# A nanobody interface on a Geobacter receiver domain

An aspartate on a helix of the target marked this site out: in the starting complex, a tyrosine and a cluster of nanobody arginines converged on it, right beside a hydrophobic patch. The target was a response regulator receiver domain-containing protein from Geobacter sp. DSM 9736, and the sequence may cover just one domain of it. All structures and binding changes described here came from a predictive model, with nothing measured at the bench.

Target sequence: MEEQLACETVKPLILVAEDDAMAGELVRDVLEMWGFDTNLARNGEDAVDLWEQRHYDLILMDIQMPKLDGISATSLIRQKEKERGGHTPIVAFTAFAFGKDRERCLAAGMDAYLTKPLDFSEGKRVITALIGRSGTS

Starting nanobody (VHH): QVQLVESGGGLVQPGGSLRLSCAASGSISSFYRLGWYRQAPGEQRESVASMFIGGMTLYADSVKGRFTISRDNAKNTVALQMNSLKPEDTAVYYCHAARILRGERVRYWGQGTQVTVSS

Predicted starting complex, target first:
Amino acid sequence: MEEQLACETVKPLILVAEDDAMAGELVRDVLEMWGFDTNLARNGEDAVDLWEQRHYDLILMDIQMPKLDGISATSLIRQKEKERGGHTPIVAFTAFAFGKDRERCLAAGMDAYLTKPLDFSEGKRVITALIGRSGTS
Amino acid sequence: QVQLVESGGGLVQPGGSLRLSCAASGSISSFYRLGWYRQAPGEQRESVASMFIGGMTLYADSVKGRFTISRDNAKNTVALQMNSLKPEDTAVYYCHAARILRGERVRYWGQGTQVTVSS
Repeated sequence: MEEQLACETVKPLILVAEDDAMAGELVRDVLEMWGFDTNLARNGEDAVDLWEQRHYDLILMDIQMPKLDGISATSLIRQKEKERGGHTPIVAFTAFAFGKDRERCLAAGMDAYLTKPLDFSEGKRVITALIGRSGTS
Repeated sequence: QVQLVESGGGLVQPGGSLRLSCAASGSISSFYRLGWYRQAPGEQRESVASMFIGGMTLYADSVKGRFTISRDNAKNTVALQMNSLKPEDTAVYYCHAARILRGERVRYWGQGTQVTVSS
């Protein structure tokens, strides 16, 4: 089965949910330099749709997006996971560092939270750790 | 249309230094990413160093601590200072820029400059 051996050489795939094109492409470029493949969703609705269509190793979810915000998108994904199984790591990515926003993200089912602008050392460490955890089976 | 022109490549001994420069024909203020890629014979092109809007920099692990990217907005140039050069750094180095036009990523590339590290 080439699929199992290819997973050893295949880059982890991250879904970036970000409505601003420049911010989204910047983050994708950084993640790709860290050795990840990426795909982009420009709103929460598209993030859920893309997540449903294929496997992602992690979602980097901007909180403030049109149509469906990142907290609402996370809640919907978690609800759908109760039916189909699995748990996709979801990392909040937000401009606000206040405790209320962190608590709301965790309550929605996010696994971690990063503030903007992206701290390269912290961001790489958090994302890599979460992908490593989900890949332990 | 933006044109990128590299200079500063050449032959250097292991442990030596080179400074690459890239001149842009237009303003670089509209780019979210400016940087350098390299390609050795038989290999895929890889990112070496990037500078993002806001001044953030990111380096490939193989060059971290040895290479430094910088920019001069007044001159519309991007530079790569390469110290402690190794034979593994031998490659064609390309200046690279990216911006968003009409909601889509647009990438620009220079023609490349050869760097050869050999005794």

Residues are numbered sequentially along each chain, without an antibody numbering scheme. The aspartate was the target's D29, which lay with E25 and E32 along an acidic edge. The adjoining patch comprised the target's M22, L26, V30, M33, W34 and F120. Each mutant carried a single swap in the binder and was compared with the running best, initially the starting design.

## CDR2 and the hydrophobic patch

The first mutant, I53M, altered a CDR2 isoleucine that rested against the target's M22. Predicted affinity decreased sharply, and the model could not place the binder with confidence. Methionine is also hydrophobic, so the shorter, branched shape of isoleucine may have been what mattered.

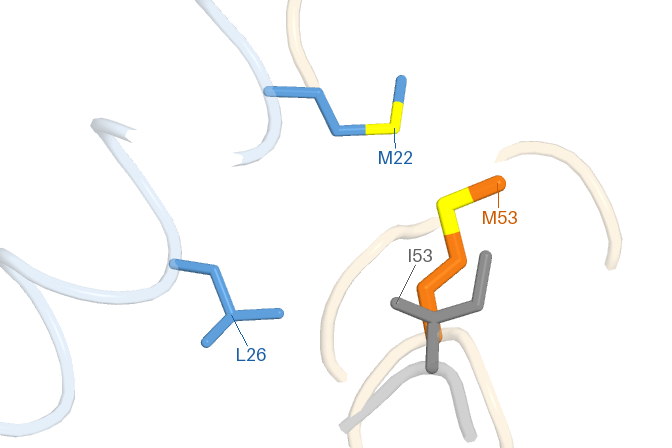
I53M near the target's M22 and L26, with the old side chain in gray, the new one in orange and target residues in blue. Dashes in these pictures mark polar contacts in a single prediction; the text counts only contacts that most of the models share.

S50R replaced a small CDR2 serine lying against the target's M33. By the model, this mutant was far less likely to bind, and no reliable arrangement emerged. A long, charged side chain was probably hard to accommodate beside the methionine.

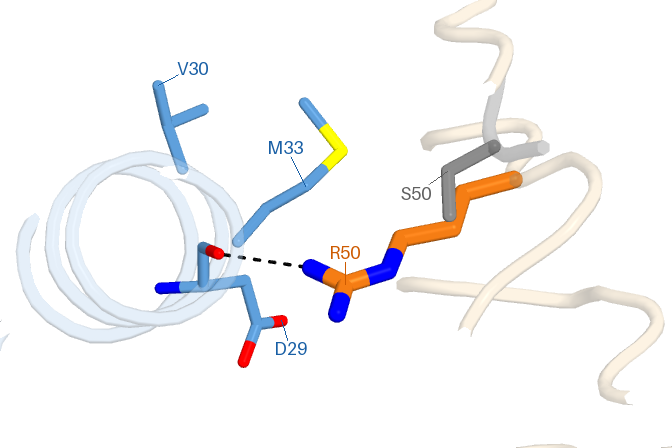
S50R with the target's D29, V30 and M33.

The binder's F52 reached across the target's L26, V30, M33 and F120. With the swap F52N, computed binding went down steeply and the docking became uncertain. A small polar amide presumably could not replace a ring that covered so much nonpolar surface.

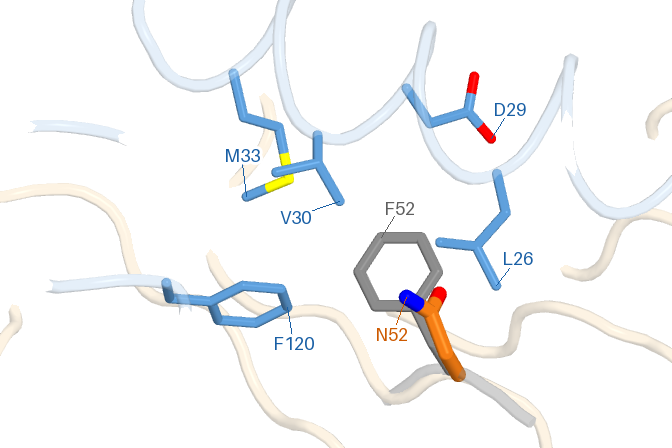
F52N, laid onto the earlier design's pose, with the target's L26, D29, V30, M33 and F120.

## CDR3 and CDR1 along the acidic edge

In CDR3, R105S removed an arginine that lay along the target's E25 and formed salt bridges with E25 and D29, although it also sat near the like-charged target residue R28. The swap was expected to reduce affinity greatly and left no dependable pose. The attraction to the acids had apparently outweighed any repulsion, and serine had neither the charge nor the reach to maintain it.

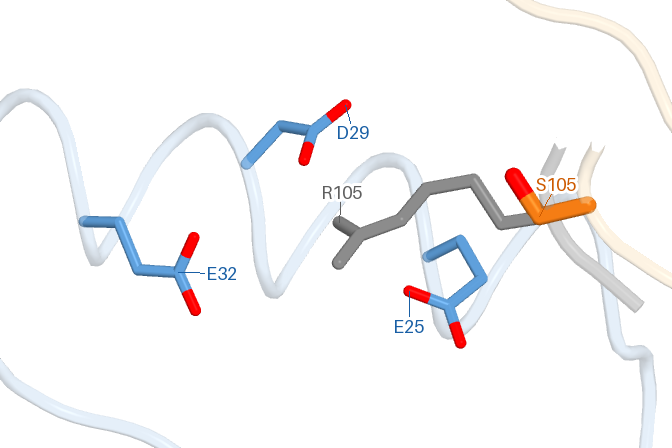
R105S, laid onto the earlier design's pose, with the target's E25, D29 and E32.

I100E changed the CDR3 isoleucine that touched the target's A21, M22 and E25. Predicted affinity decreased markedly, with the binder's position left unresolved. Glutamate would have brought a negative charge close to the target's E25 while giving up hydrophobic contact, and either could have been costly.

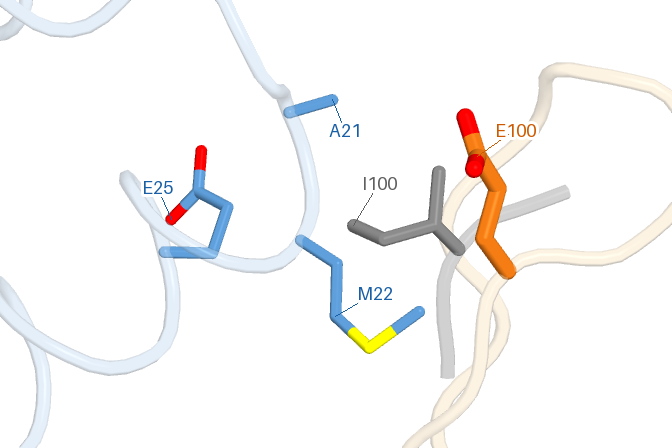
I100E, laid onto the earlier design's pose, with the target's A21, M22 and E25.

The CDR1 residue Y32 lay across the target's M22, E25, L26 and D29 and hydrogen-bonded to D29. Swapping it for valine, Y32V, made binding much less likely by the model, which found no convincing complex. Valine lacks both the broad ring and the hydroxyl that seemed to let tyrosine serve the nonpolar and acidic parts of the site at once.

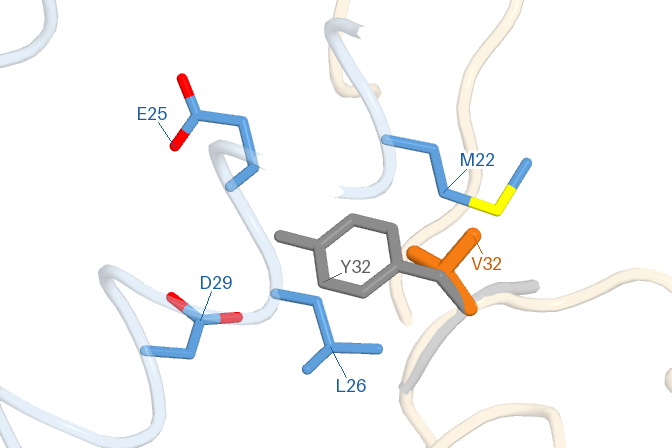
Y32V, laid onto the earlier design's pose, with the target's M22, E25, L26 and D29.

I100V shortened the binder's isoleucine at the target's A21, M22 and E25 by one carbon. Computed binding went up, and this mutant became the running best. Valine touched the same target residues, so the contacts did not explain the gain. A smaller side chain that remained hydrophobic may simply have fitted more comfortably.

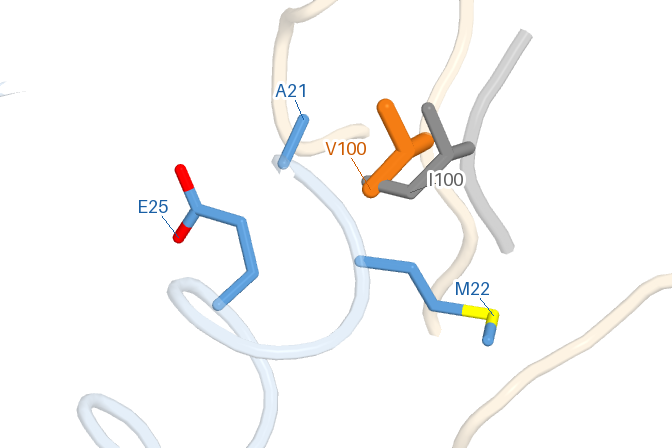
I100V with the target's A21, M22 and E25.

On this V100 background, R33Y replaced a CDR1 arginine that contacted the target's D29 and M33 and formed a salt bridge with D29. Predicted affinity decreased, and the swap was dropped. Tyrosine still met the target's M33 but no longer engaged D29. Salt bridges that the binder's R105 and R107 made to the target's E32 in the running best also disappeared, suggesting that the ring had disturbed the wider polar network.

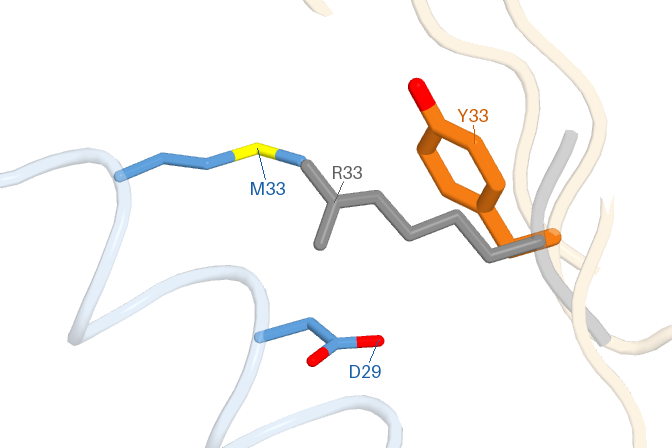
R33Y with the target's D29 and M33.

## CDR2 and CDR1 around the patch and its rim

T57M concerned a CDR2 threonine that only grazed the target's F120. Computed binding stayed about level, and the running best was retained. Methionine made equally marginal contact with that phenylalanine, so its extra length apparently found little to cover.

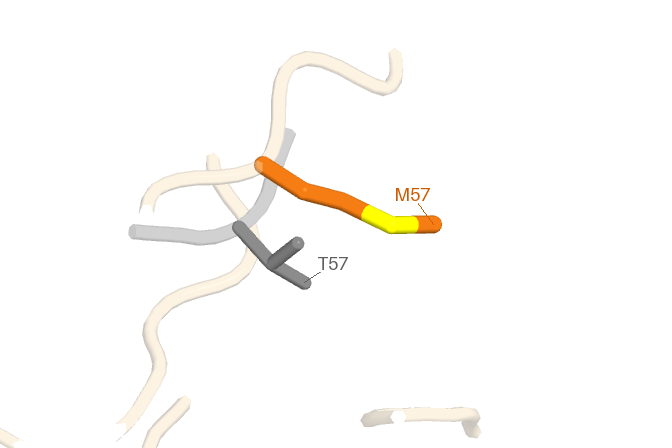
T57M, with no target residue close enough to be drawn.

In the running best, the binder's F52 rested on the target's L26 and V30. The mutant F52V was much less likely to bind, according to the model, and could not be docked reliably. Hydrophobicity alone was evidently insufficient, as valine was probably too short to fill the space left by the ring.

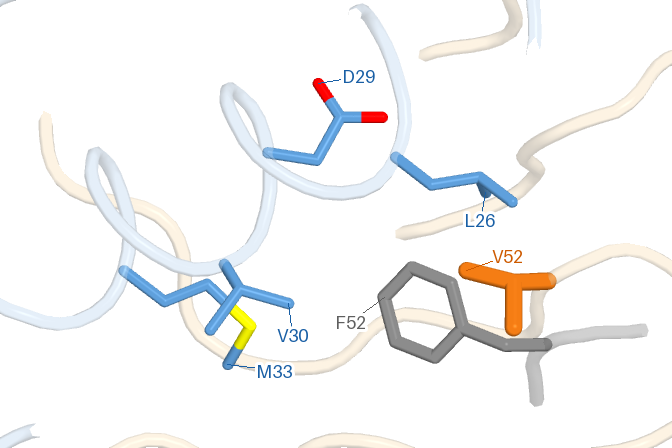
F52V with the target's L26, D29, V30 and M33.

T57I put a branched hydrophobic residue in place of the binder threonine at the fringe of the target's F120. Predicted affinity was essentially unchanged, and threonine was kept. Isoleucine, like methionine, only brushed the target, consistent with a position outside the working interface.

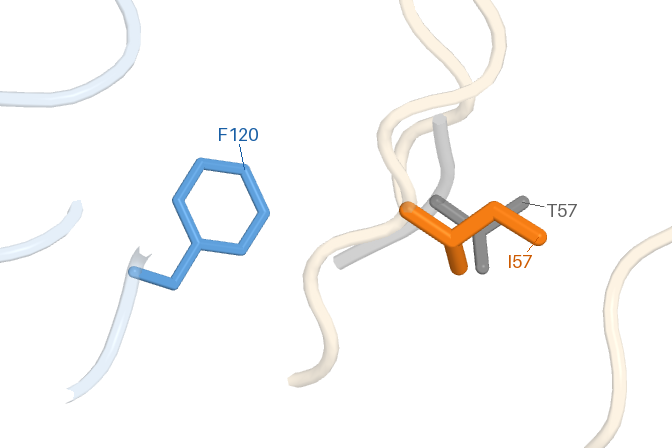
T57I with the target's F120.

Y32R exchanged the binder tyrosine that spanned the target's M22, E25, L26 and D29 for an arginine. This swap was expected to reduce affinity severely. Arginine formed a salt bridge with the target's D29 but abandoned the tyrosine's other partners, and the whole binder shifted. The binder's R33 lost its bridge to D29, while I53 and V100 came away from the target's M22 and A21, respectively.

The shifted pose brought the binder's F52 against the target's D29 and the binder's R105 against E32, and left the binder's R107 near the like-charged target residue K11. Together with Y32V, this suggested that the tyrosine ring helped seat the binder in a way that a complementary charge could not.

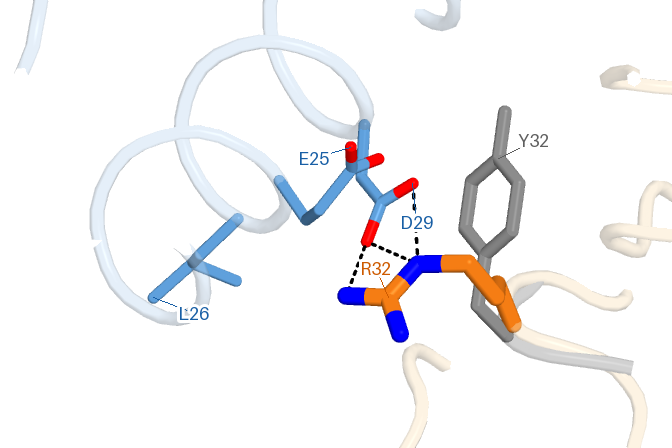
Y32R, with the old binder laid onto the new pose, and the target's E25, L26 and D29.

S50K introduced lysine where the binder's serine now made only glancing contact with the target's M33. Computed binding went down heavily, and no trustworthy pose was obtained. As with arginine, the likely difficulty was lodging a long cation beside a nonpolar surface, even though serine itself contributed little contact.

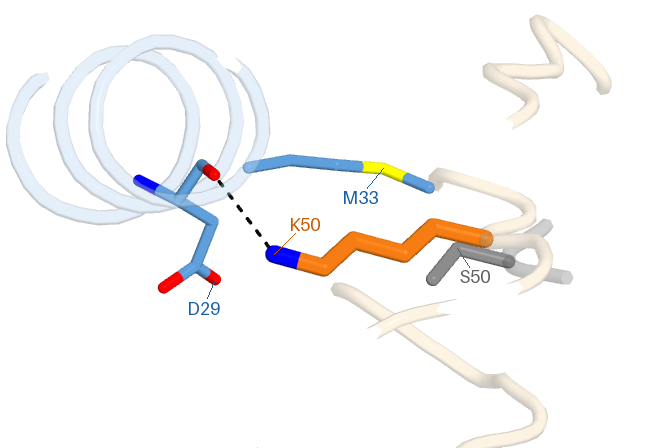
S50K with the target's D29 and M33.

The CDR2 residue L58 leaned on the target's M33 and F120. For L58R, the model indicated a much lower likelihood of binding. Arginine reached the same residues, so lost contacts did not account for the result. The probable penalty was that of holding a charge against a hydrophobic surface with no acidic partner.

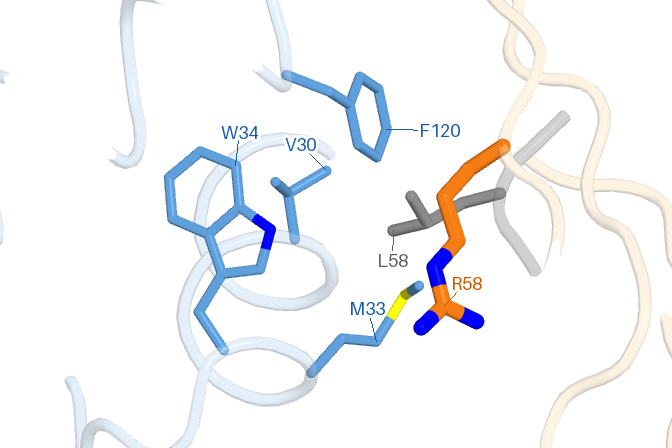
L58R with the target's V30, M33, W34 and F120.

## Where the acidic edge meets the patch

R33N substituted asparagine for the binder arginine that touched the target's M33 and was salt-bridged to D29. The swap was expected to enhance affinity, and it joined I100V in the running best. Asparagine hydrogen-bonded to the target's D29 and no longer touched M33. Elsewhere, the binder's L58 gained contact with the target's V30 and W34, and the framework residue D61 formed a salt bridge with the target's K124.

A compact side chain may have allowed that side of the nanobody to settle closer. Unlike tyrosine at this position, asparagine also preserved a polar link to the target's D29.

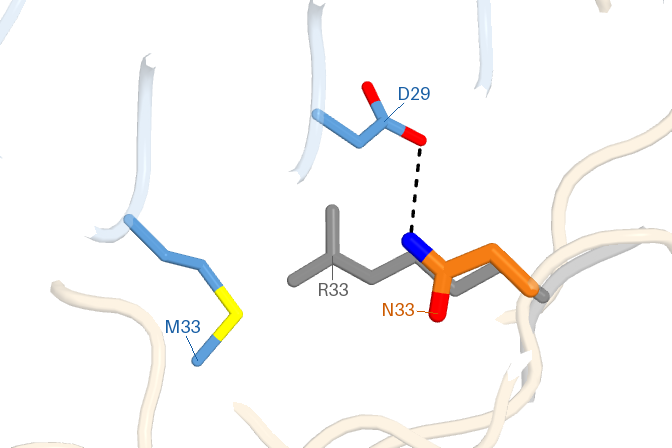
R33N with the target's D29 and M33.

With both swaps in place, the binder's F52 contacted the target's L26, V30 and F120. F52Y added a hydroxyl to its ring. Predicted affinity decreased drastically, and the model settled on no clear binding mode. The patch may have offered neither room nor a hydrogen-bonding partner for the added group.

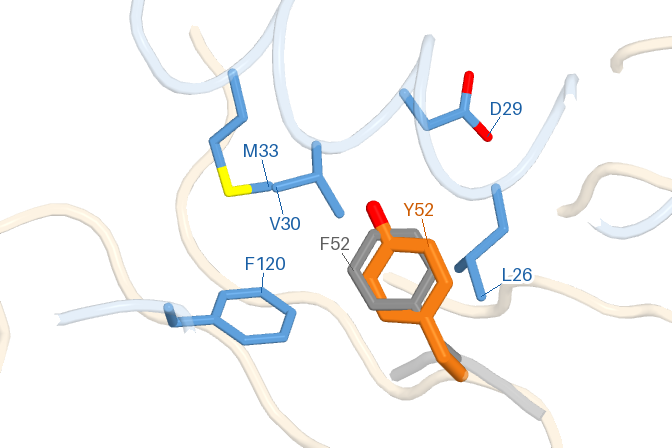
F52Y with the target's L26, D29, V30, M33 and F120.

R105N altered the binder arginine that now ran along the target's E25 and formed salt bridges with E25, D29 and E32. By the model, binding became far less likely, and the pose was ill defined. Asparagine, like serine, is short and neutral, so it presumably could not span the acidic residues or offset their charge.

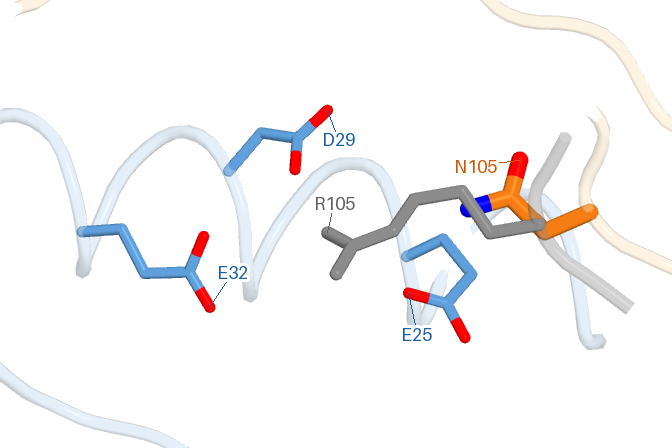
R105N, laid onto the earlier design's pose, with the target's E25, D29 and E32.

F52H placed a smaller, polar ring where the binder's phenylalanine met the target's L26, V30 and F120. Computed binding went down by a wide margin, again without a credible placement. Taken with the asparagine, valine and tyrosine mutants, this pointed to a need for a ring that was both large and wholly nonpolar.

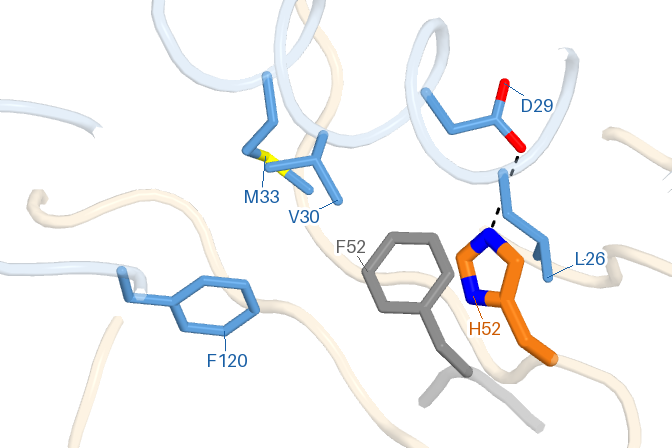
F52H with the target's L26, D29, V30, M33 and F120.

## The interface as a whole

The best design overall carried I100V and R33N. By the model, it was far more likely to bind than the starting nanobody, although its predicted interface was only moderately confident.

Final nanobody: QVQLVESGGGLVQPGGSLRLSCAASGSISSFYNLGWYRQAPGEQRESVASMFIGGMTLYADSVKGRFTISRDNAKNTVALQMNSLKPEDTAVYYCHAARVLRGERVRYWGQGTQVTVSS

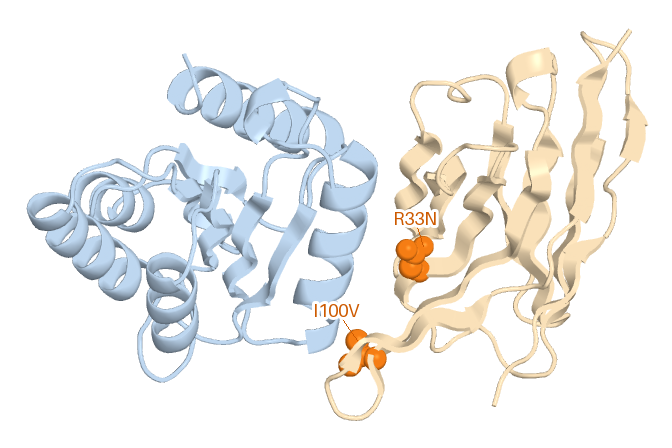
The whole final complex, with the target in pale blue, the binder in pale orange and the side chains that differ from the start as orange spheres.

Over the target's hydrophobic patch, the predictions favored closely fitted nonpolar side chains: phenylalanine at binder position 52, isoleucine at 53, leucine at 58 and the compact valine at 100. At the boundary with the acidic edge, they favored tyrosine at 32, combining a broad ring with a hydrogen bond to the target's D29. Along that edge, the preference was for a long, positive arginine at binder position 105 and a small hydrogen-bonding asparagine at 33.

The final model also contained salt bridges from the binder's R107 to the target's D29 and from the binder's D61 to the target's K124, as well as a backbone hydrogen bond from the binder's G103 to the target's R42. None of these binder positions was varied.

The predictions argued against long cations at binder positions 50 and 58, an acid at 100, a bulky aromatic at 33 and short neutral residues at 105. Every tested replacement of the binder's Y32, F52 or I53 was also disfavored, whereas position 57 was indifferent to the hydrophobic swaps tried. Despite the target's acidic edge, positive charge was favored only selectively, where it could reach the acids without displacing hydrophobic contact.